The starting design was an antibody Fv modelled against a largely helical face of the anti-sigma factor antagonist from an Aeromonadales bacterium. Its heavy chain lay over a mostly hydrophobic patch, and its light chain met a group of charged side chains. All structures and binding outcomes described here were predicted by computation, and none came from an assay.

Target sequence: MGISVNISGDKKTATIKVNGRFDFSLHNEFRKSYKDVDMTSGQYLVDLSGTDYLDSSALGMLLLLKEQADSQSCSVKLTGFTDEIKEILVIASFDKIFTLG

Starting design: VH: EVQLQESGPSLVKPSQTLSLTCSVTGDLLTLLQLSWIRKFPGNKLEYMGYIDFRGETYYHPSLKSRISITRDTSKNQHYLQLSSVTTEDTATYYCANIDFDYWGEGTLVTVSA VL: DIVLTQSPATLSVTPGDSVSLSCRASQSVDDNLHWYQQKSHESPRLLIKYAKTLQSGIPSRFSGSGSGTDFTLSINSVETEDFGMYFCQQMYNQLVTFGGGTKLEIK

Predicted complex (target, then binder):
């Protein structure tokens, strides 16, 4: 359970995988996974394949990541989510902010 | 374009239930989820709790036996109820989004005999 | 509860002075420490999130620093519109708490 992060060898992709419930309990670990990433014109890939639950805290965590990504001219892609999670993301208008894959 | 506005009585008697409404305009998440905060005389801020987009609540432990946060999504309104009030519940009450970057104007509620 | 202790309680300055406001947490909150301004008769306004990230529309004379337990809000060259209350806040755990505030007032 928790967050794992992998930075690609060319430092153009940071993959953040969420395992278990994506809720407030992961707040600090999620922040730590990206806050010190030094990347320009790259991509953050959030892999949600390890979770079938997210709450309002998770939505806020993703928005905070997007804010940092924008400051770095990086994109954010969300992937691996269940149909239920996709519905939540679309209700939050995240399809207009993030790339949903 | 997010707007939050608290409303309700400004005076409540001890032992009664304080009831406040927050009317919301804005995006869908702001309409569904909201926090309540109060500011005591002397400028102390206390987080009271929230309701999330699923309708699930979290309450400050010291208030848990007395507080209810609910909403009516058809009216874009959120409600705070605090039972068995005392004069120590006198405060300015705010609604805010759960990230606290949008706040209502606040409404002063005085608890007095 | 994570207790946030702000000092000084009151800070009296002349416009143009540079000031620092302190917030100390009873346990580490990593960088999960946020600063708000509240002027008389207004709602709180978010200035800085995650210790040092200045929010859009907030003047660059505001800055934040610190991590763990000790945090500072700095205002370079205080302007007359800066007088009011300043609160720190943590969301490190689910029980959100605020500091007691620092009143910034004209000398």
């Amino acid at each position: 359970m928790g967050i794992s992060v992998n930075i690609s060898g060319d430092k153009k992709t940071a993959t953040i995988k969420v395992n278990g419930r994506f809720d407030f309990s992961l707040h600090n670990e999620f922040r730590k996974s990206y806050k010190d990433v030094d990347m320009t014109s790259g991509q953050y890939l959030v892999d949600l394949s390890g979770t079938d639950y997210l709450d309002s805290s998770a939505l806020g965590m993703l928005l905070l990541l997007k804010e940092q990504a924008d400051s770095q001219s990086c994109s954010v892609k969300l992937t691996g989510f269940t149909d239920e999670i996709k519905e939540i993301l679309v209700i939050a208008s995240f399809d207009k902010i993030f790339t949903l894959g | 374009e997010v707007q939050l506005q608290e409303s309700g009585p400004s005076l409540v008697k001890p032992s009664q239930t304080l009831s406040l409404t927050c009317s919301v305009t804005g995006d869908l998440l702001t309409l569904l989820q909201l926090s309540w905060i109060r500011k005591f005389p002397g400028n102390k801020l206390e987080y009271m709790g929230y309701i999330d987009f699923r309708g699930e609540t979290y309450y400050h432990p010291s208030l848990k036996s007395r507080i209810s946060i609910t909403r009516d999504t058809s009216k874009n309104q959120h409600y705070l109820q605090l039972s068995s009030v005392t004069t120590e519940d006198t405060a300015t009450y705010y609604c805010a989004n759960i990230d606290f970057d949008y706040w209502g104007e606040g409404t002063l509620v005085t608890v007095s005999a | 509860d994570i207790v946030l202790t702000q000092s000084p309680a009151t800070l009296s300055v002349t416009p143009g002075d540079s000031v620092s406001l302190s917030c100390r947490a009873s346990q580490s909150v990593d960088d999960n420490l946020h600063w708000y301004q509240q002027k008389s008769h207004e709602s709180p306004r978010l200035l800085i999130k995650y210790a040092k990230t200045l929010q859009s529309g907030i003047p660059s004379r505001f800055s934040g620093s610190g991590s763990g337990t000790d945090f500072t809000l700095s205002i370079n060259s205080v302007e007359t519109e800066d007088f009011g209350m300043y609160f720190c806040q943590q969301m490190y755990n689910q029980l959100v708490t605020f500091g007691g505030g620092t009143k910034l007032e004209i000398k």

Numbering is sequential along each chain rather than by an antibody scheme. Binder residues are marked heavy or light, and all others belong to the target.

Heavy Leu28, Leu29 and Phe53 covered the target's Leu59, Ile88, Ile91 and Ala92, while heavy Ile98 rested on Ser56. Salt bridges joined light Asp30 to Lys32, light Asp31 to Arg31 and Lys35, and light Lys49 to Glu67. Light Tyr50 lay against Arg31 and Leu64. Each design was made from the best one so far, called the parent.

The heavy D99L design was predicted to interact more weakly than its parent. Heavy Asp99, in CDR-H3, had made no lasting contact with the target, and the leucine design could not be placed reliably, so the contacts did not explain the loss. The parent was retained.

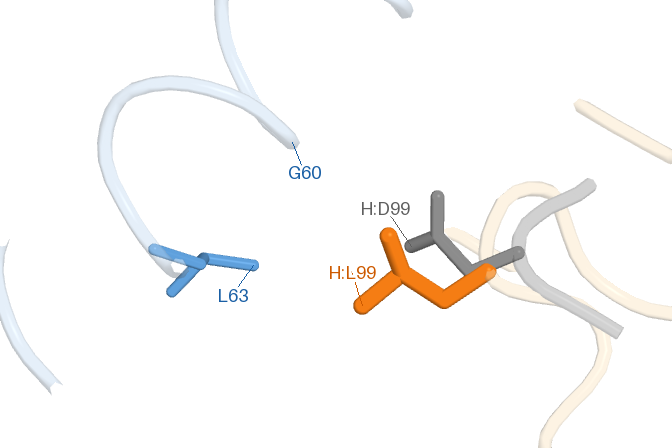
Heavy D99L near Gly60 and Leu63, with the old side chain in gray, the new one in orange and target residues in blue. Here and below, any dashes link polar atoms that lie close in one sampled model; the description keeps to bonds found in a majority of the models.

With light D31Y, binding was expected to be far poorer. The mutation removed the CDR-L1 carboxylate that had paired with Arg31 and Lys35, and no dependable binding mode emerged. A bulky, neutral ring was probably a poor partner for this basic patch, and the aspartate stayed.

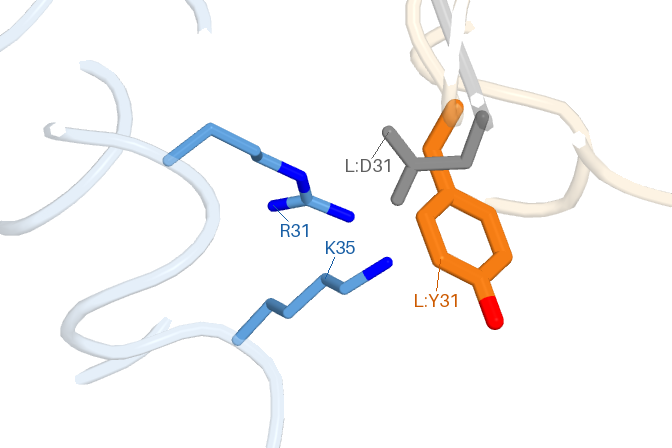
Light D31Y beside Arg31 and Lys35, with the variant laid onto the parent's pose.

The heavy Q33R design gained predicted affinity and became the parent. In CDR-H1, glutamine had only grazed Ser56, whereas the longer arginine packed against it. Heavy Asp52 also gained a hydrogen bond to Ser56, and heavy Leu32 met Leu59. Heavy Leu29 left Leu59 and Ala92 for Ile97, and heavy Leu28 lost Ile91. The benefit may have come from this wider resettling as much as from the arginine itself.

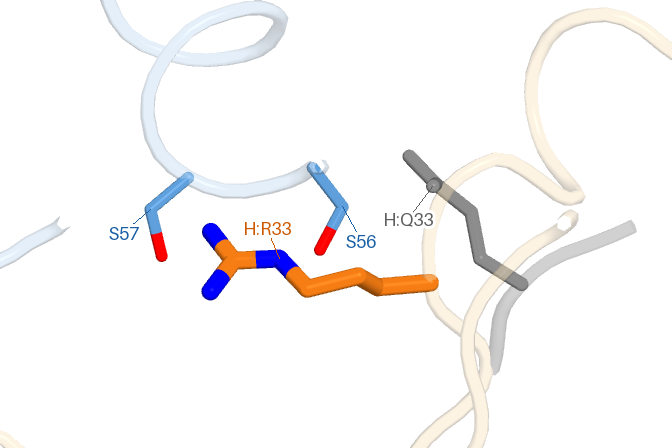
Heavy Q33R with Ser56 and Ser57, the old binder laid onto the new pose.

Light M91Q strengthened the modelled interaction and was carried forward. The CDR-L3 methionine had just brushed Phe24 and His27, while glutamine settled against Phe24. An amide of similar length may have better suited a spot where an aromatic ring adjoins polar residues, although no new hydrogen bond to the target appeared.

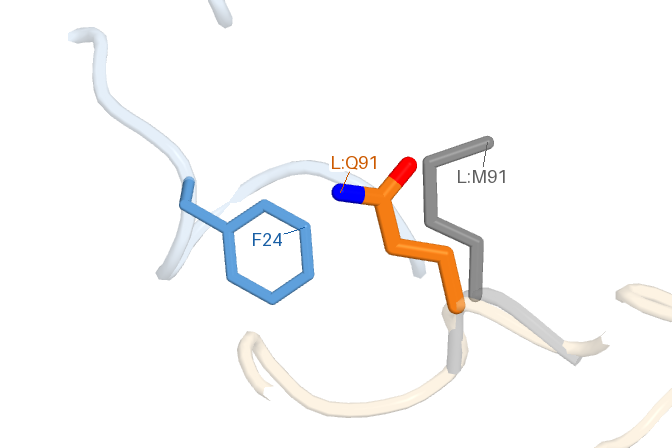
Light M91Q next to Phe24.

With heavy I98N, computed binding was comparable, and the parent stood. By this point the CDR-H3 isoleucine only skimmed Ser56 and Gly60, and asparagine made no persistent contact. There was apparently little to lose.

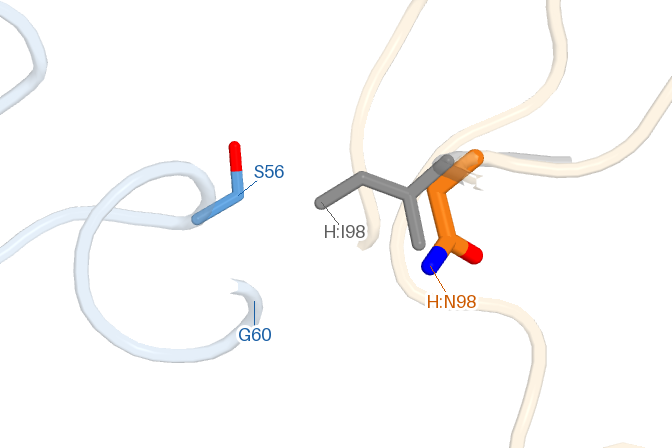
Heavy I98N with Ser56 and Gly60.

The heavy I98L design was predicted to gain affinity and replaced the parent. Leucine turned isoleucine's glancing approach into packing on Gly60. Glycine leaves the helix surface open, and moving the side chain's branch one carbon outward probably let it fit there as neither isoleucine nor the polar asparagine had.

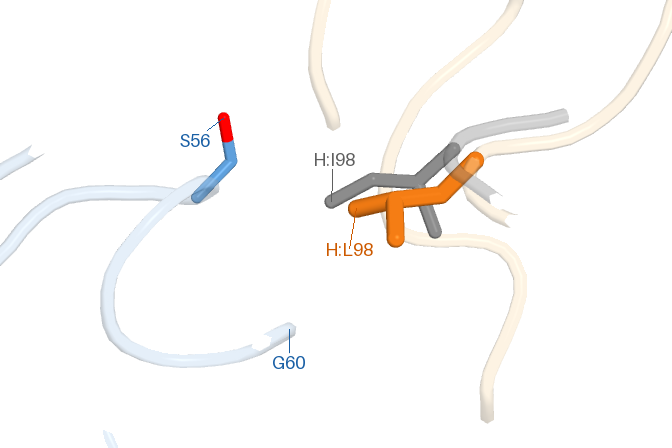
Heavy I98L with Ser56 and Gly60.

Heavy R54F weakened the predicted interaction and was set aside. The CDR-H2 arginine had by now only a marginal contact with Ile88, and phenylalanine lay against Asp55, Ser56 and Ile88. However, heavy Leu32 lost Ala92 and heavy Phe53 lost Ser56, suggesting that the new ring made its contacts at its neighbours' expense.

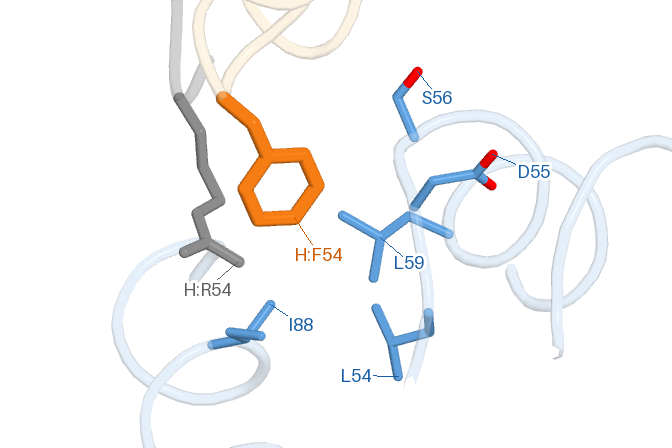
Heavy R54F among Leu54, Asp55, Ser56, Leu59 and Ile88.

When heavy F53L, R54F and D99L were combined with light N93K, binding was expected to be better, and all four passed into the parent. Heavy Leu53 kept Leu59 but gave up the ring's contacts with Ser56, Ile88 and Ile91. Heavy Phe54 packed on Asp55 and on Ile88, which arginine had hardly reached. Heavy Asp99 had been sitting near the like-charged Glu67, and leucine removed that pairing and met Leu64. Light residue 93 only grazed Phe24 before and after.

Heavy R54F and D99L had each fared worse alone, so context evidently mattered. The smaller heavy Leu53 may have made room for the adjacent ring, but no single mutation could be credited.

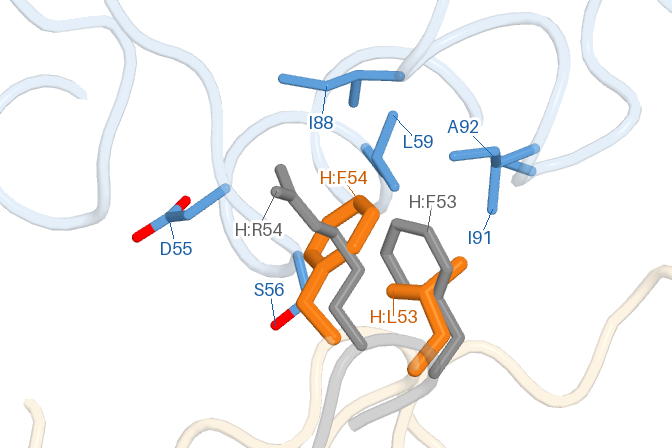
Heavy F53L and R54F with Asp55, Ser56, Leu59, Ile88, Ile91 and Ala92.

The light K49H design kept the parent's modelled strength and was not adopted. This framework position exchanged its salt bridge to Glu67 for a hydrogen bond with the same residue. A polar partner seemed sufficient there, even without lysine's full charge.

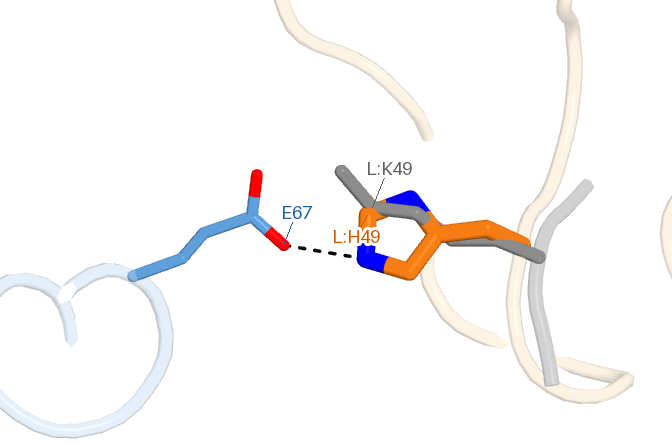
Light K49H opposite Glu67.

With heavy F54Y, predicted binding was poorer, so phenylalanine remained. Tyrosine preserved the packing on Asp55 and Ile88 and added a hydrogen bond to the backbone of the target's Leu54, but heavy Leu32 lost Phe94. The new bond may not have repaid that loss and the cost of taking a hydroxyl out of water.

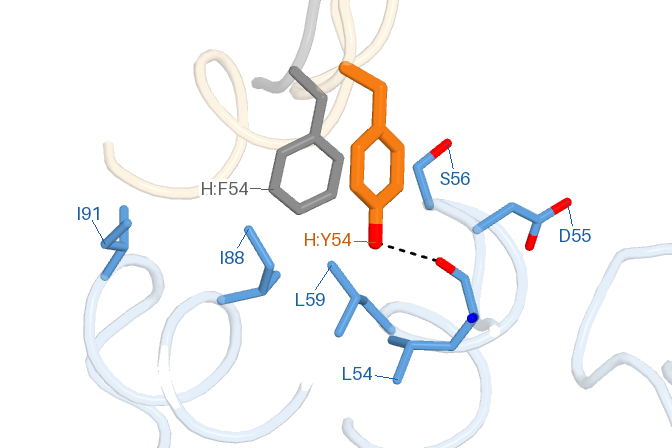
Heavy F54Y with Leu54, Asp55, Ile88 and nearby target residues.

The light D30E design lost much of its computed affinity and was discarded. Aspartate had formed a hydrogen bond to Asn28 and a salt bridge to Lys32. With glutamate, the antibody took a different pose that left the new carboxylate near the like-charged Glu87. Since the charge was unchanged, the original site probably depended on aspartate's shorter reach.

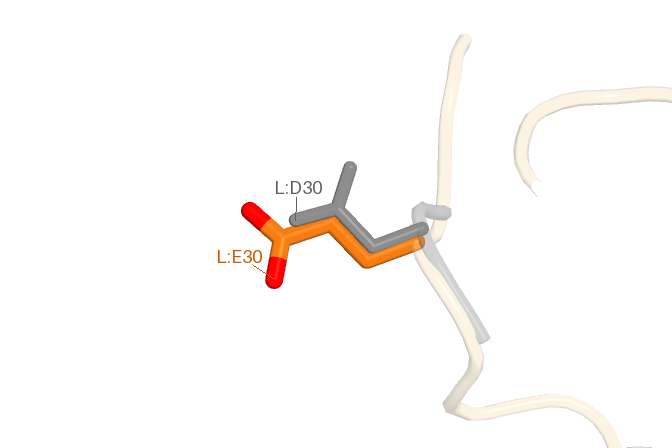
Light D30E, with the old binder laid onto the new pose and no target residue near enough to draw.

Heavy L53H gave a weaker modelled interaction than the parent and was dropped. Leucine had rested on Leu59, whereas histidine touched Ile91 instead. A polar ring was probably less suited to this aliphatic patch.

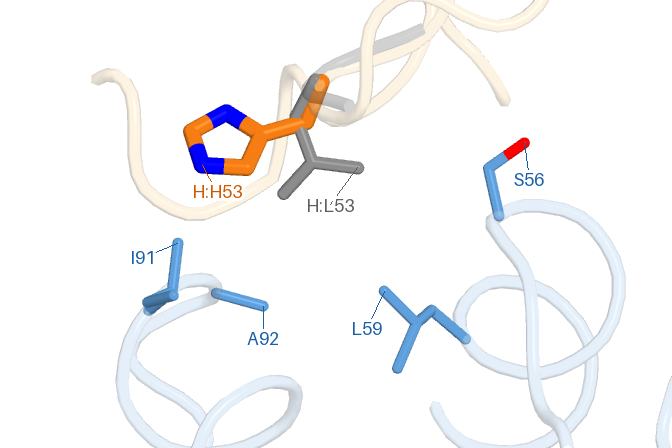
Heavy L53H among Ser56, Leu59, Ile91 and Ala92.

With heavy L32N and F54Y plus light Y50T and Y92I, binding was expected to be far poorer, and none was kept. In the parent, heavy Leu32 had covered Leu59, Ala92 and Phe94, and heavy Phe54 had met Asp55 and Ile88. Light Tyr50 had lain on Arg31 and Leu64, and light Tyr92 on His27 and Asn28. The new design found no reliable placement. Shrinking several packing residues was a plausible cause, but their effects could not be separated, and heavy F54Y had already been unfavorable alone.

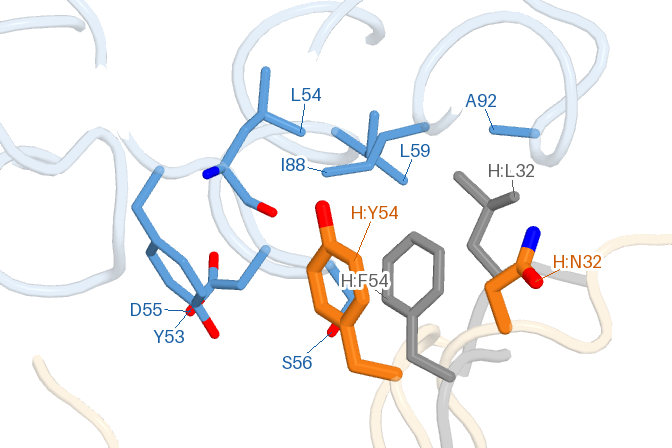
Heavy F54Y and L32N near Asp55, Leu59, Ile88 and Ala92, with the variant laid onto the parent's pose.

The light Y92F design held about the same predicted affinity, leaving the parent in place. Phenylalanine reproduced both the packing on His27 and Asn28 and the backbone hydrogen bond to His27. The hydroxyl therefore appeared dispensable at this CDR-L3 position.

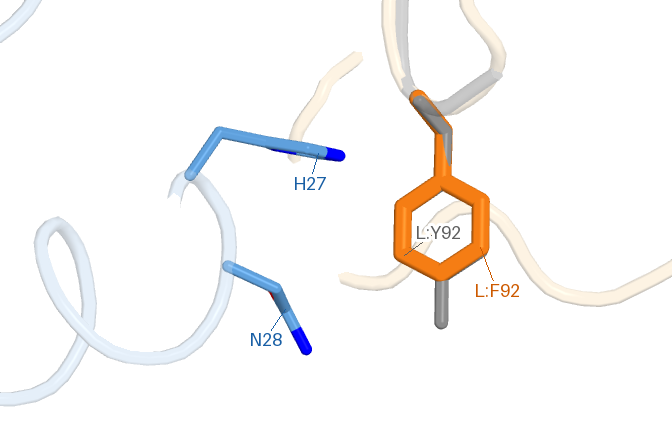
Light Y92F beside His27 and Asn28.

Light Y50K greatly weakened the computed interaction and was rejected. The CDR-L2 tyrosine had spanned Arg31 and Leu64, while lysine formed a salt bridge with Glu87 in a different pose. Losing the ring and putting a positive charge beside Arg31 probably both disfavored the original arrangement.

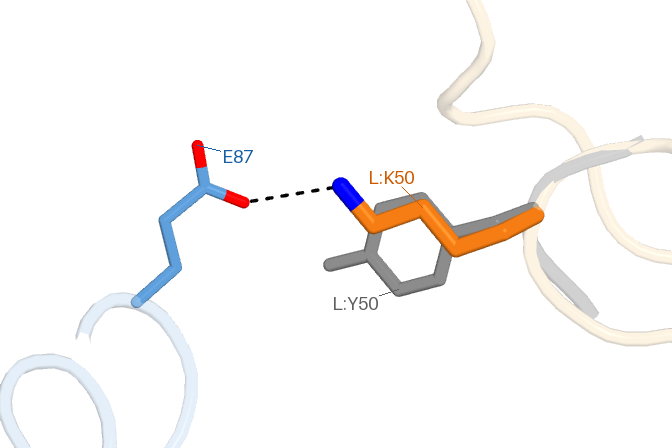
Light Y50K with Glu87, the old binder laid onto the new pose.

With heavy L99M and light D31E, K49Y and Y92D, binding was predicted to be far poorer, and the parent was retained. Heavy Met99 still packed on Leu64. Light Glu31 paired with Lys35 instead of Arg31, and light Tyr49 only brushed Arg31 and Glu67, with the salt bridge gone. Light Asp92 lost the hold on His27 and Asn28. Elsewhere, light Gln91 replaced light Gln94 against Phe24, and heavy Leu98 came away from Gly60. The lost ring and altered charge pairs were likely contributors, though none was isolated.

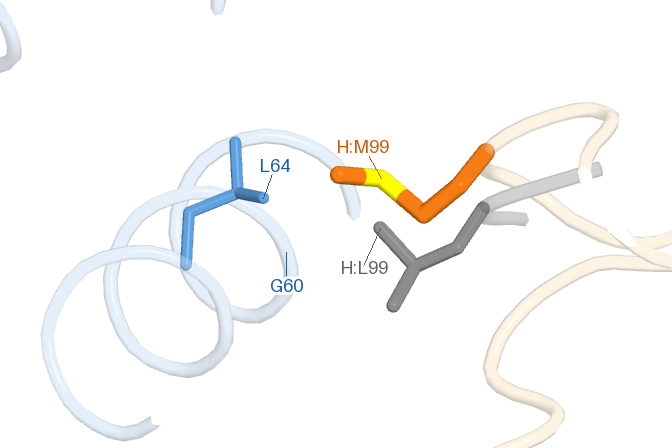
Heavy L99M with Gly60 and Leu64.

The best design overall carried heavy Q33R, F53L, R54F, I98L and D99L with light M91Q and N93K. It was predicted to bind far better than the starting design, and its interface was modelled with confidence.

Final design: VH: EVQLQESGPSLVKPSQTLSLTCSVTGDLLTLLRLSWIRKFPGNKLEYMGYIDLFGETYYHPSLKSRISITRDTSKNQHYLQLSSVTTEDTATYYCANLLFDYWGEGTLVTVSA VL: DIVLTQSPATLSVTPGDSVSLSCRASQSVDDNLHWYQQKSHESPRLLIKYAKTLQSGIPSRFSGSGSGTDFTLSINSVETEDFGMYFCQQQYKQLVTFGGGTKLEIK

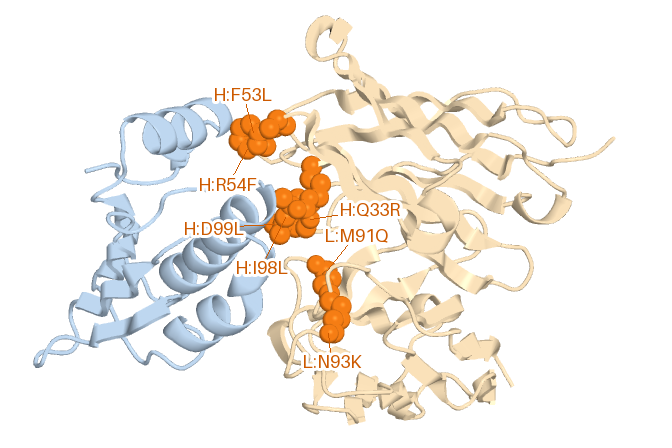
The whole final complex, with the target in pale blue, the binder in pale orange and side chains that differ from the start as orange spheres.

Against this target, the predictions favored nonpolar side chains across much of the heavy chain's footprint. Heavy Leu32 and Leu53 covered the patch around Leu59, heavy Phe54 met Asp55 and Ile88, heavy Leu98 fitted over Gly60, and heavy Leu99 reached Leu64. Heavy Leu53, Phe54 and Leu99 were favored as part of a combination, and the latter two were unfavorable when introduced alone. Beside this packing, heavy Arg33 and Asp52 supplied hydrogen bonds to Ser56, with the arginine also reaching Ser57.

On the light chain, the predictions favored short acidic side chains at positions 30 and 31, facing Lys32 and Arg31, and tyrosine at 50. Light position 92 accepted tyrosine or phenylalanine, and light 49 accepted lysine or histidine as a partner for Glu67. They argued against lengthening light Asp30, putting a neutral ring in place of light Asp31, replacing light Tyr50 with a positive charge, or introducing histidine at heavy 53 or a ring hydroxyl at heavy 54.